# Reshaping a minibinder for a Cytophagales nitrogen fixation protein

The target, a nitrogen fixation protein from Cytophagales or possibly one domain of it: MEKPKESLQCPSYIAKPGADLFGIVGKDGKVEYLEEPIRIDKTFVESAREYEDNTGKSAEERFRFSGKCIEGGCHQWSHEHASCSLVSKVIEAMNQKAEREELLVPCAIRRKCRWFSQQGALACANCDEIVRNAEKERQSIAA

The starting binder, 92 residues long: DKYKNKRYKFKFGGRSITVLLSIEKIDKGTRRVTAIVFADDDFIGVVTVVVDVDDDVDDDDIVRYVLLIVILIILLRGDDDSVVNFTVRIKR

Folding the sequences together gives this model.
Amino acid sequence: MEKPKESLQCPSYIAKPGADLFGIVGKDGKVEYLEEPIRIDKTFVESAREYEDNTGKSAEERFRFSGKCIEGGCHQWSHEHASCSLVSKVIEAMNQKAEREELLVPCAIRRKCRWFSQQGALACANCDEIVRNAEKERQSIAA
Amino acid sequence: DKYKNKRYKFKFGGRSITVLLSIEKIDKGTRRVTAIVFADDDFIGVVTVVVDVDDDVDDDDIVRYVLLIVILIILLRGDDDSVVNFTVRIKR
Repeated sequence: MEKPKESLQCPSYIAKPGADLFGIVGKDGKVEYLEEPIRIDKTFVESAREYEDNTGKSAEERFRFSGKCIEGGCHQWSHEHASCSLVSKVIEAMNQKAEREELLVPCAIRRKCRWFSQQGALACANCDEIVRNAEKERQSIAA
Repeated sequence: DKYKNKRYKFKFGGRSITVLLSIEKIDKGTRRVTAIVFADDDFIGVVTVVVDVDDDVDDDDIVRYVLLIVILIILLRGDDDSVVNFTVRIKR
């Protein structure tokens, strides 16, 4: 059994240079997923902060960022289970009853997603419903 | 790799348009340009243009072309409230 341990991406990452943008949350709360992730730089981050100042919503609420899962370096990592505990908390909080893989929108990071690797389509069903990444404890993770 | 992010702000149709634009160099003749478009801080759409040419093209020319496409889409969209996600592929 082989684990994809080095390349998995956290789908609940912060807005910082070097992160990837993979979705944008529209005014109806629906996430528009990009066909390909966009690597963001300082210019993007500054623009996202300007948006925060104008609207009171964090960049992580408006945008979906991904970055390298650092596993044990992350506050959300369960050392006992050697896995991300945040995905379990999200699934429990959002409480989506049905896992319906054929109804999932395409997600550019799904094949490399830490959450998908642990919980499959159930993670995606609950991730698609999230509108508040700012409530997660800083997952930067003291990298 | 060759990623650039740029921001453009302009007025159009009585609204303030902001475009967050990403240029990615995929290989020698291929560029992917993604424009994330806001009108008065509302997200209205994404325009992706993949240019696959057998020539060395100035990134500024591609950006100008993409911004023209963005304007055309805003005009054709009109008062539609739905989010636009549109991809154009150009080969020569």

The site combines a helical face of the target (T43, F44, S47, E50, Y51, R62) with strands and loops carrying I24, E32, L34, I38 and F63. The binder meets it with five strands and nearby loops, placing hydrophobic residues in the middle and charged ones around them. All structures and effects on binding here are computed, not measured.

## K6N/R7L/D42N

Problem: With K6N/R7L/D42N, is binding tightened or loosened relative to the starting design?

Solution: Greatly loosened, by the look of the prediction. In the binder's first strand, R7 forms a salt bridge with target E50. L7 packs against target S47 instead, and binder L20 loses its contact there. Position 6 still grazes target T43, while position 42 trades a faint touch on target R62 for one on K27. The lost charge pair is a plausible cost, though it is not tested alone.

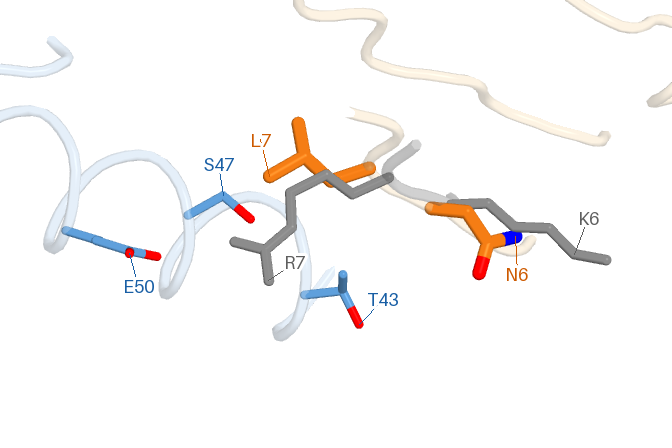
R7L and K6N near target T43, S47 and E50, with old side chains gray, new ones orange and target residues blue. The close-ups each come from a single predicted structure, whose polar contacts are dashed; only those that persist from model to model count as bonds in the text.

## N5F/K9R/S22Q

Problem: If the N5F/K9R/S22Q variant were made, would it lose grip on the target?

Solution: Yes, its predicted grip would loosen. Binder loop residue N5 hydrogen-bonds to the backbone of target R39 and D41. F5 gives up those side-chain bonds and lies against target I38, I40, D41, T43 and F44. R9 keeps the salt bridge to target E50, and Q22 swaps packing on target I38 for a hydrogen bond to R39's backbone. Elsewhere, binder D41 loses its backbone bond to target R62, and binder I36 leaves target I24. These mixed changes identify no single culprit.

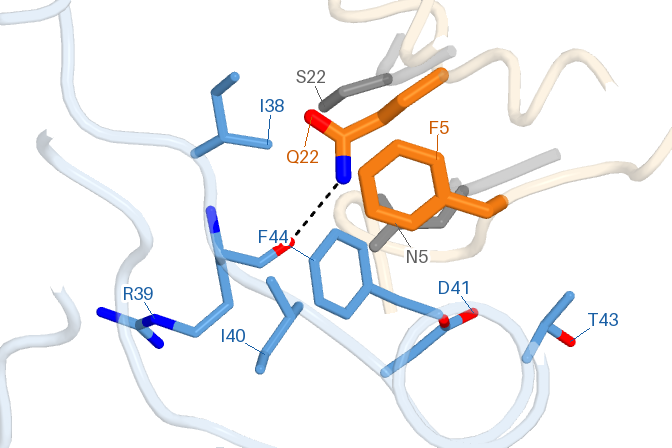
N5F and S22Q beside target I38, R39, I40, D41, T43 and F44.

## Y3Q/S22W/D42W

Problem: How does Y3Q/S22W/D42W stack up against the best design so far?

Solution: Far behind it in predicted binding, with no reliable placement on the target, so only the old contacts can guide us. Q3 removes the binder ring that rests on target R39. Tryptophan may also be too bulky where the small S22 meets target I38, or where binder D42 skims target R62.

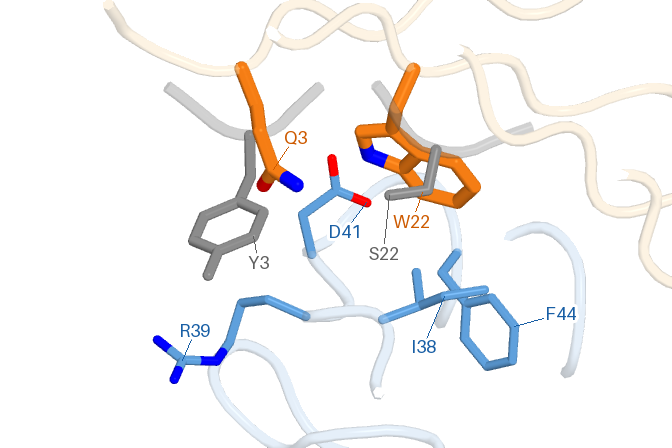
S22W and Y3Q with target I38, R39, D41 and F44.

## R32K/F38Y/F43Q

Problem: Suppose someone swapped in R32K/F38Y/F43Q. Would that be an upgrade for binding?

Solution: No, a large predicted downgrade that leaves the binder's position uncertain. In the starting binder, R32 packs against target E36, F38 against R62 and F63, and F43 against I24 and E32. Adding a hydroxyl to one central ring and replacing the other with an amide may make these strands too polar for the surface they cover.

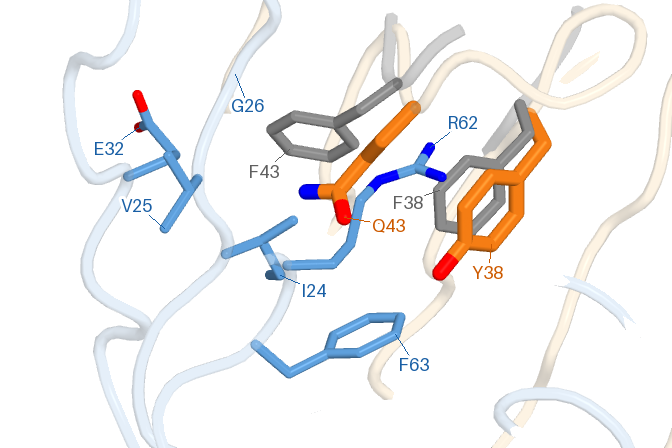
F43Q and F38Y overlaid on the earlier pose, near target I24, E32, R62 and F63.

## D42E/F43Q/R89F

Problem: Would D42E/F43Q/R89F help or hurt the interaction?

Solution: It is predicted to hurt badly, and no trustworthy complex emerges. The binder again loses the ring over target I24, while F89 cannot reproduce R89's salt bridge to target E35. E42 lengthens a side chain that only brushed target R62. F43Q recurs in a much weaker design, which is suggestive but does not isolate it.

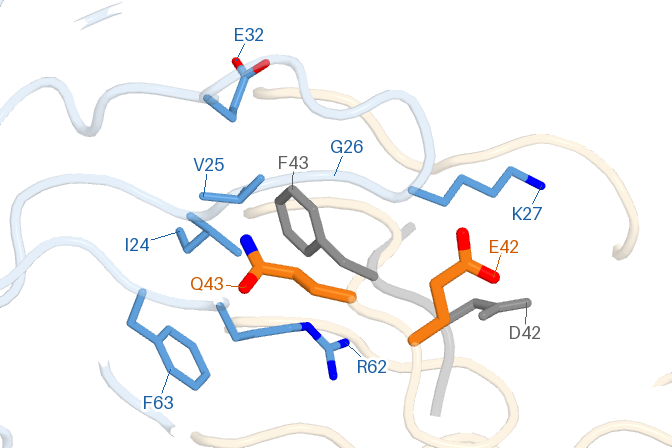
F43Q and D42E overlaid on the earlier pose, near target I24, K27, E32 and R62.

## R7Q/F38L/V83I

Problem: Does R7Q/F38L/V83I tighten or loosen binding?

Solution: It loosens modelled binding sharply, leaving the docking in doubt. Q7 lacks the charge that paired the binder with target E50, L38 offers less surface to target R62 and F63, and I83 adds bulk beside target E32. As with leucine earlier, a neutral residue at position 7 accompanies a large loss.

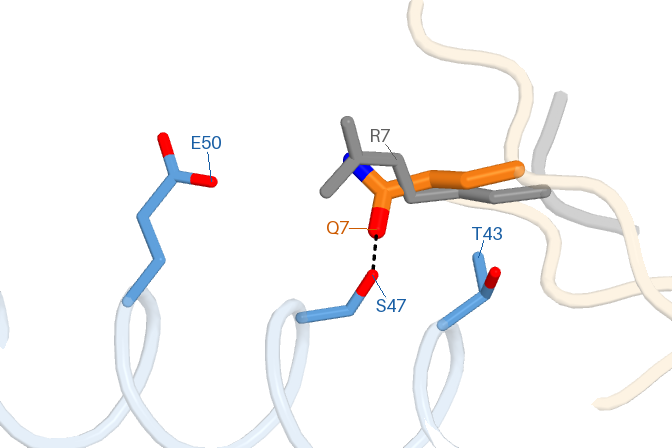
R7Q with target T43, S47 and E50.

## K9Y/T34V/R89M

Problem: Would a K9Y/T34V/R89M variant lose its grip?

Solution: Yes, its computed grip would be far weaker, with no convincing bound arrangement. Binder K9 and R89 form salt bridges with target E50 and E35, and neither replacement is charged. That seems a likelier cost than T34V, which keeps a similar shape at the position facing target I38.

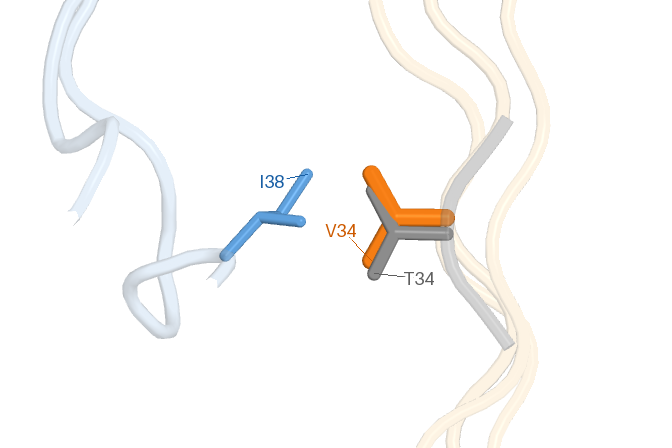
T34V beside target I38.

## Y3P/F43K/D81L

Problem: Where does Y3P/F43K/D81L stand against the best design so far?

Solution: Far behind, according to a prediction that cannot settle on a binding mode. The binder gives up Y3's packing on target R39 and D81's salt bridge to target K27. K43 might complement target E32, but it also brings charge to where a ring covered the hydrophobic I24.

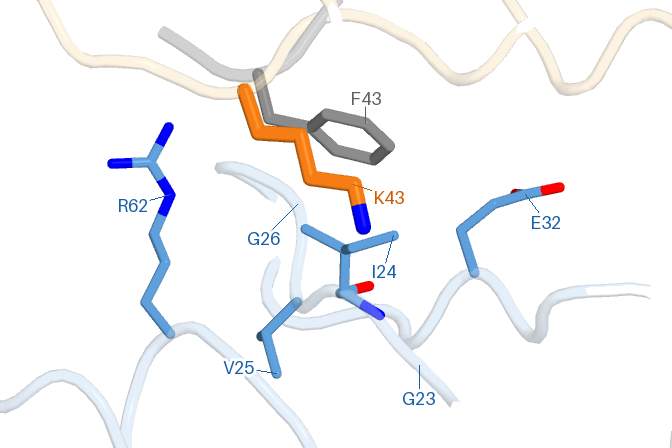
F43K overlaid on the earlier pose, near target I24, V25, G26, E32 and R62.

## K9Y/S22V/V46Y

Problem: Would swapping in K9Y/S22V/V46Y upgrade binding?

Solution: No, a steep downgrade is expected, and the binder's placement is unresolved. Y9 again removes a charge partner for target E50. V22 puts a branched side chain where serine met target I38, and Y46 may overfill the spot where the binder's compact valine rests on target L34.

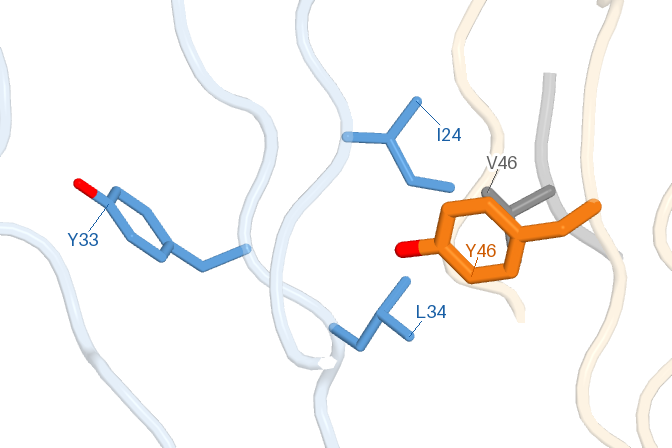
V46Y with target I24, Y33 and L34.

## N5D/V83I/T87I

Problem: Is N5D/V83I/T87I a help or a hindrance?

Solution: A major hindrance in the model, which finds no dependable pose. D5 loses the amide hydrogens that binder N5 can donate to the target backbone, and its negative charge may repel target D41. In the binder's fifth strand, I83 and I87 add hydrophobic bulk near the acidic target residues E32 and E35.

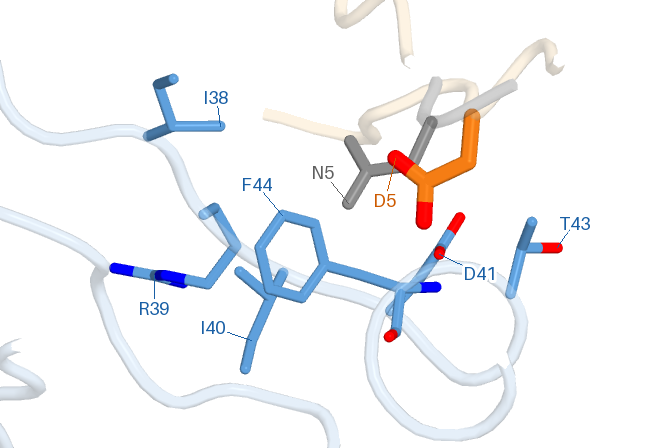
N5D overlaid on the earlier pose, near target I38, R39, D41, T43 and F44.

## Y3M/K4I/D41N

Problem: With Y3M/K4I/D41N, is binding tighter or looser?

Solution: Much looser, the prediction suggests, without a credible docked structure. The binder loses its ring against target R39 and a lysine that grazes target D41. The binder's own D41 packs on target Y51 and bonds through its backbone to R62. Asparagine could in principle do both, so the contacts leave the size of this loss unexplained.

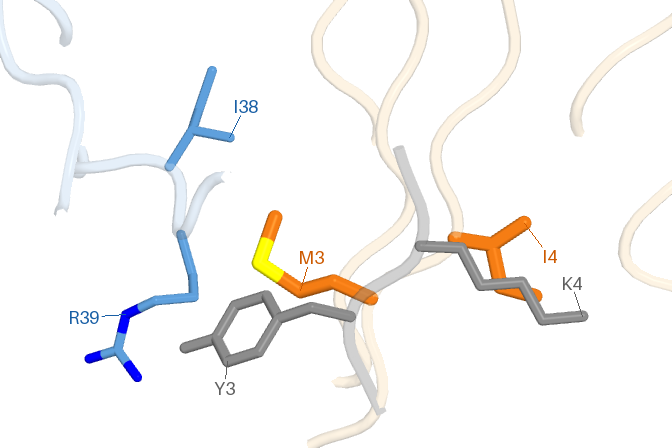
Y3M and K4I overlaid on the earlier pose, beside target I38 and R39.

## K9E/L20Q/R32A

Problem: If K9E/L20Q/R32A were made, would its grip slip?

Solution: Yes, the predicted grip would slip a long way, with no clear bound position. E9 turns attraction to target E50 into likely repulsion. Q20 makes the binder's contact with target F44 and S47 polar, and A32 removes most of the side chain that lay on target E36. The starting design remains the best so far.

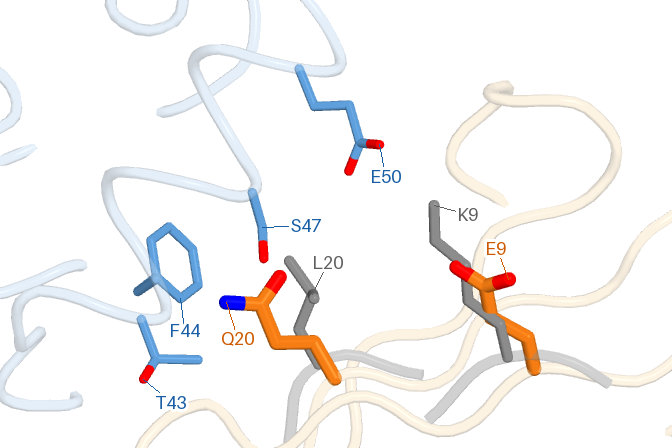
L20Q and K9E overlaid on the earlier pose, near target T43, F44, S47 and E50.

## R7K/K9R/D42G

Problem: How does R7K/K9R/D42G compare with the best design so far?

Solution: Ahead of it in predicted binding, so these mutations are carried forward. Binder K7 and R9 both keep pairing with target E50. Where D42 only skimmed target R62, G42 makes backbone hydrogen bonds to Y51 and R62, perhaps because having no side chain allows a closer approach. The binder shifts: F38 gains target F44 and L20 gains T43, while S22 leaves I38 and N5 trades its bonds to the target backbone for one to the D41 side chain. Glycine is an appealing explanation, but it is not tested alone.

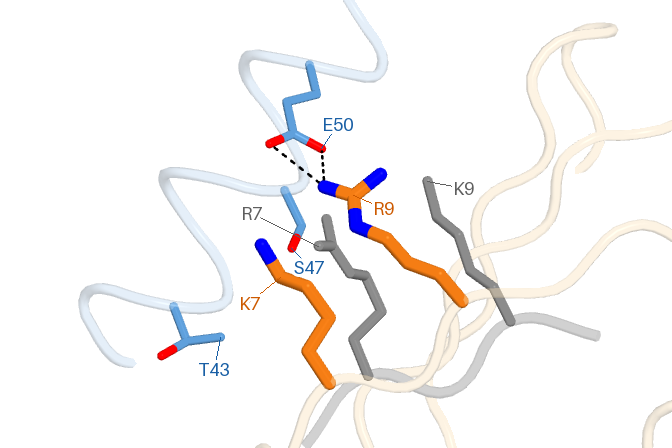
R7K and K9R with target T43, S47 and E50.

## S22Q/D40N/N85I

Problem: Suppose S22Q/D40N/N85I were added. Would that be an upgrade?

Solution: No, more of a wash in the prediction, and the mutations are not kept. In the shifted pose, binder S22 and N85 have no consistent target contact. Q22 now brushes target I38 and R39, and I85 packs against I24, E32 and L34. N40 rests on target N54 as D40 did. Salt bridges also appear from binder D81 to target K57 and from R89 to E35, yet the extra contacts bring no clear gain.

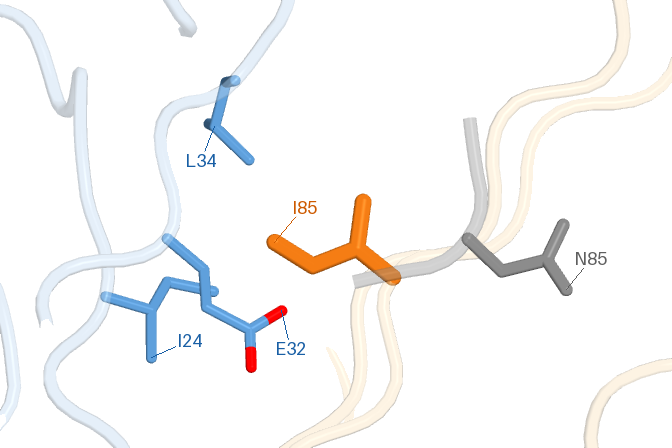
N85I with target I24, E32 and L34.

## F38K/D40E/D81S

Problem: Would F38K/D40E/D81S help or hurt?

Solution: Hurt, and heavily, in a prediction that no longer places the binder reliably. Binder F38 now nestles among target F44, S47, A48, Y51 and F63, a largely nonpolar pocket that probably suits lysine poorly. S81 also forfeits D81's salt bridge to target R62, and E40 lengthens the side chain facing target N54.

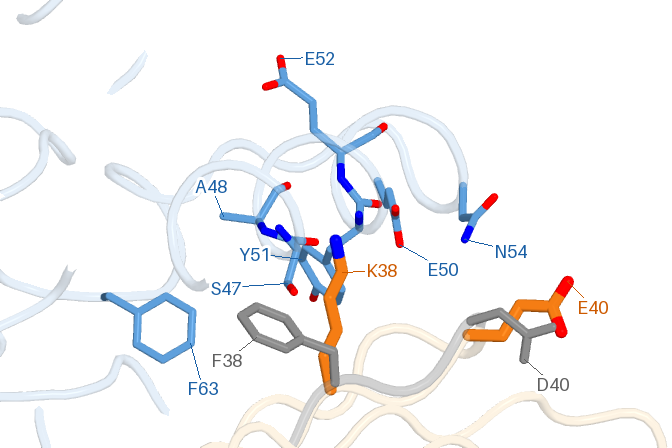
F38K and D40E overlaid on the earlier pose, near target S47, A48, Y51, N54 and F63.

## N5F/T34N/V83T

Problem: Does N5F/T34N/V83T leave binding tightened or loosened?

Solution: Tightened, going by the prediction, and this becomes the best design so far. Binder N5 touched target D41 and T43. F5 also reaches the hydrophobic I38 and F44, and bonds to D41 through its backbone. N34 stays against target I38, while T83 packs on I24 and G26 where valine made only glancing contact. Binder I36 gains target L21, and R89 pairs with E35. N5F appeared earlier in a weaker design, so any benefit from it may depend on the shifted pose or its companions.

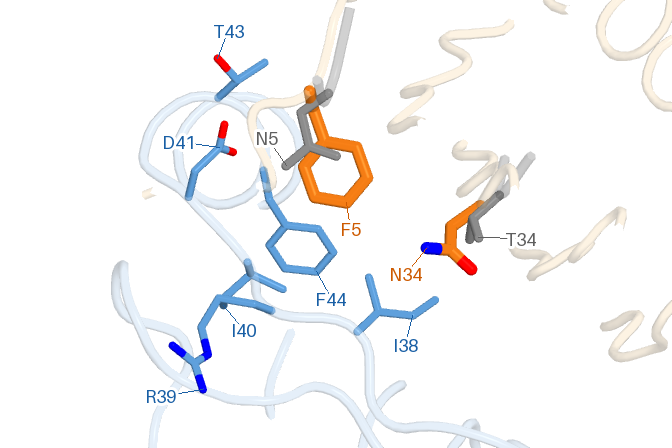
N5F and T34N with target I38, R39, I40, D41, T43 and F44.

## G42N/I44L/N85M

Problem: Would the G42N/I44L/N85M variant lose grip on the target?

Solution: Yes, its predicted grip would loosen greatly, and it is set aside. N42 loses the binder's backbone bonds to target Y51 and R62. L44 keeps none of I44's steady packing on target I24, Y51, R62 and F63, and binder F38 and I36 lose contacts too. M85 spreads from target I24 onto E32 and L34, but that apparently cannot offset the disruption around the fourth strand.

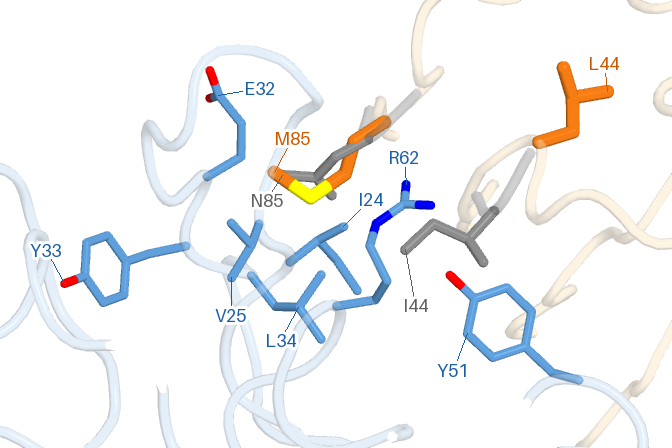
N85M and I44L with target I24, E32, L34, Y51 and R62.

## What the target wants

The best design overall carries N5F/R7K/K9R/T34N/D42G/V83T: DKYKFKKYRFKFGGRSITVLLSIEKIDKGTRRVNAIVFADDGFIGVVTVVVDVDDDVDDDDIVRYVLLIVILIILLRGDDDSTVNFTVRIKR

Its predicted binding is far better than the starting design's, and its interface is modelled with confidence.

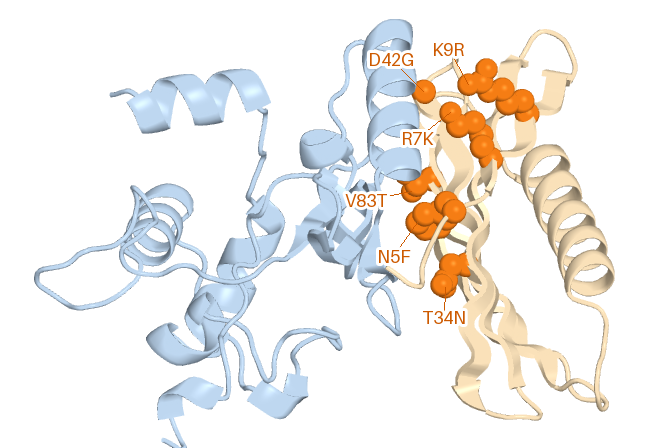
The final complex, with the target pale blue, the binder pale orange and side chains that differ from the start as orange spheres.

The predictions favor a hydrophobic center. Binder F38 fills the pocket around target F44, Y51 and F63, supported by L20 and I36, while the branched I44 and V46 cover target I24 and L34. Glycine is favored at binder position 42, where the backbone bonds to target Y51 and R62.

Around that center, they favor positive side chains at binder positions 7 and 9 for target E50, and at 89 for E35. In the final pose, aromatic Y3 and F5 suit target R39 and the I38/F44 patch, and the small polar N34 and T83 fit against I38 and I24.

The predictions argue against removing those positive charges, replacing F38, making the central contacts polar or putting a large side chain at position 42. Extra packing at position 85 comes with no predicted gain. Because mutations always arrive in groups, these preferences are inferences about each position.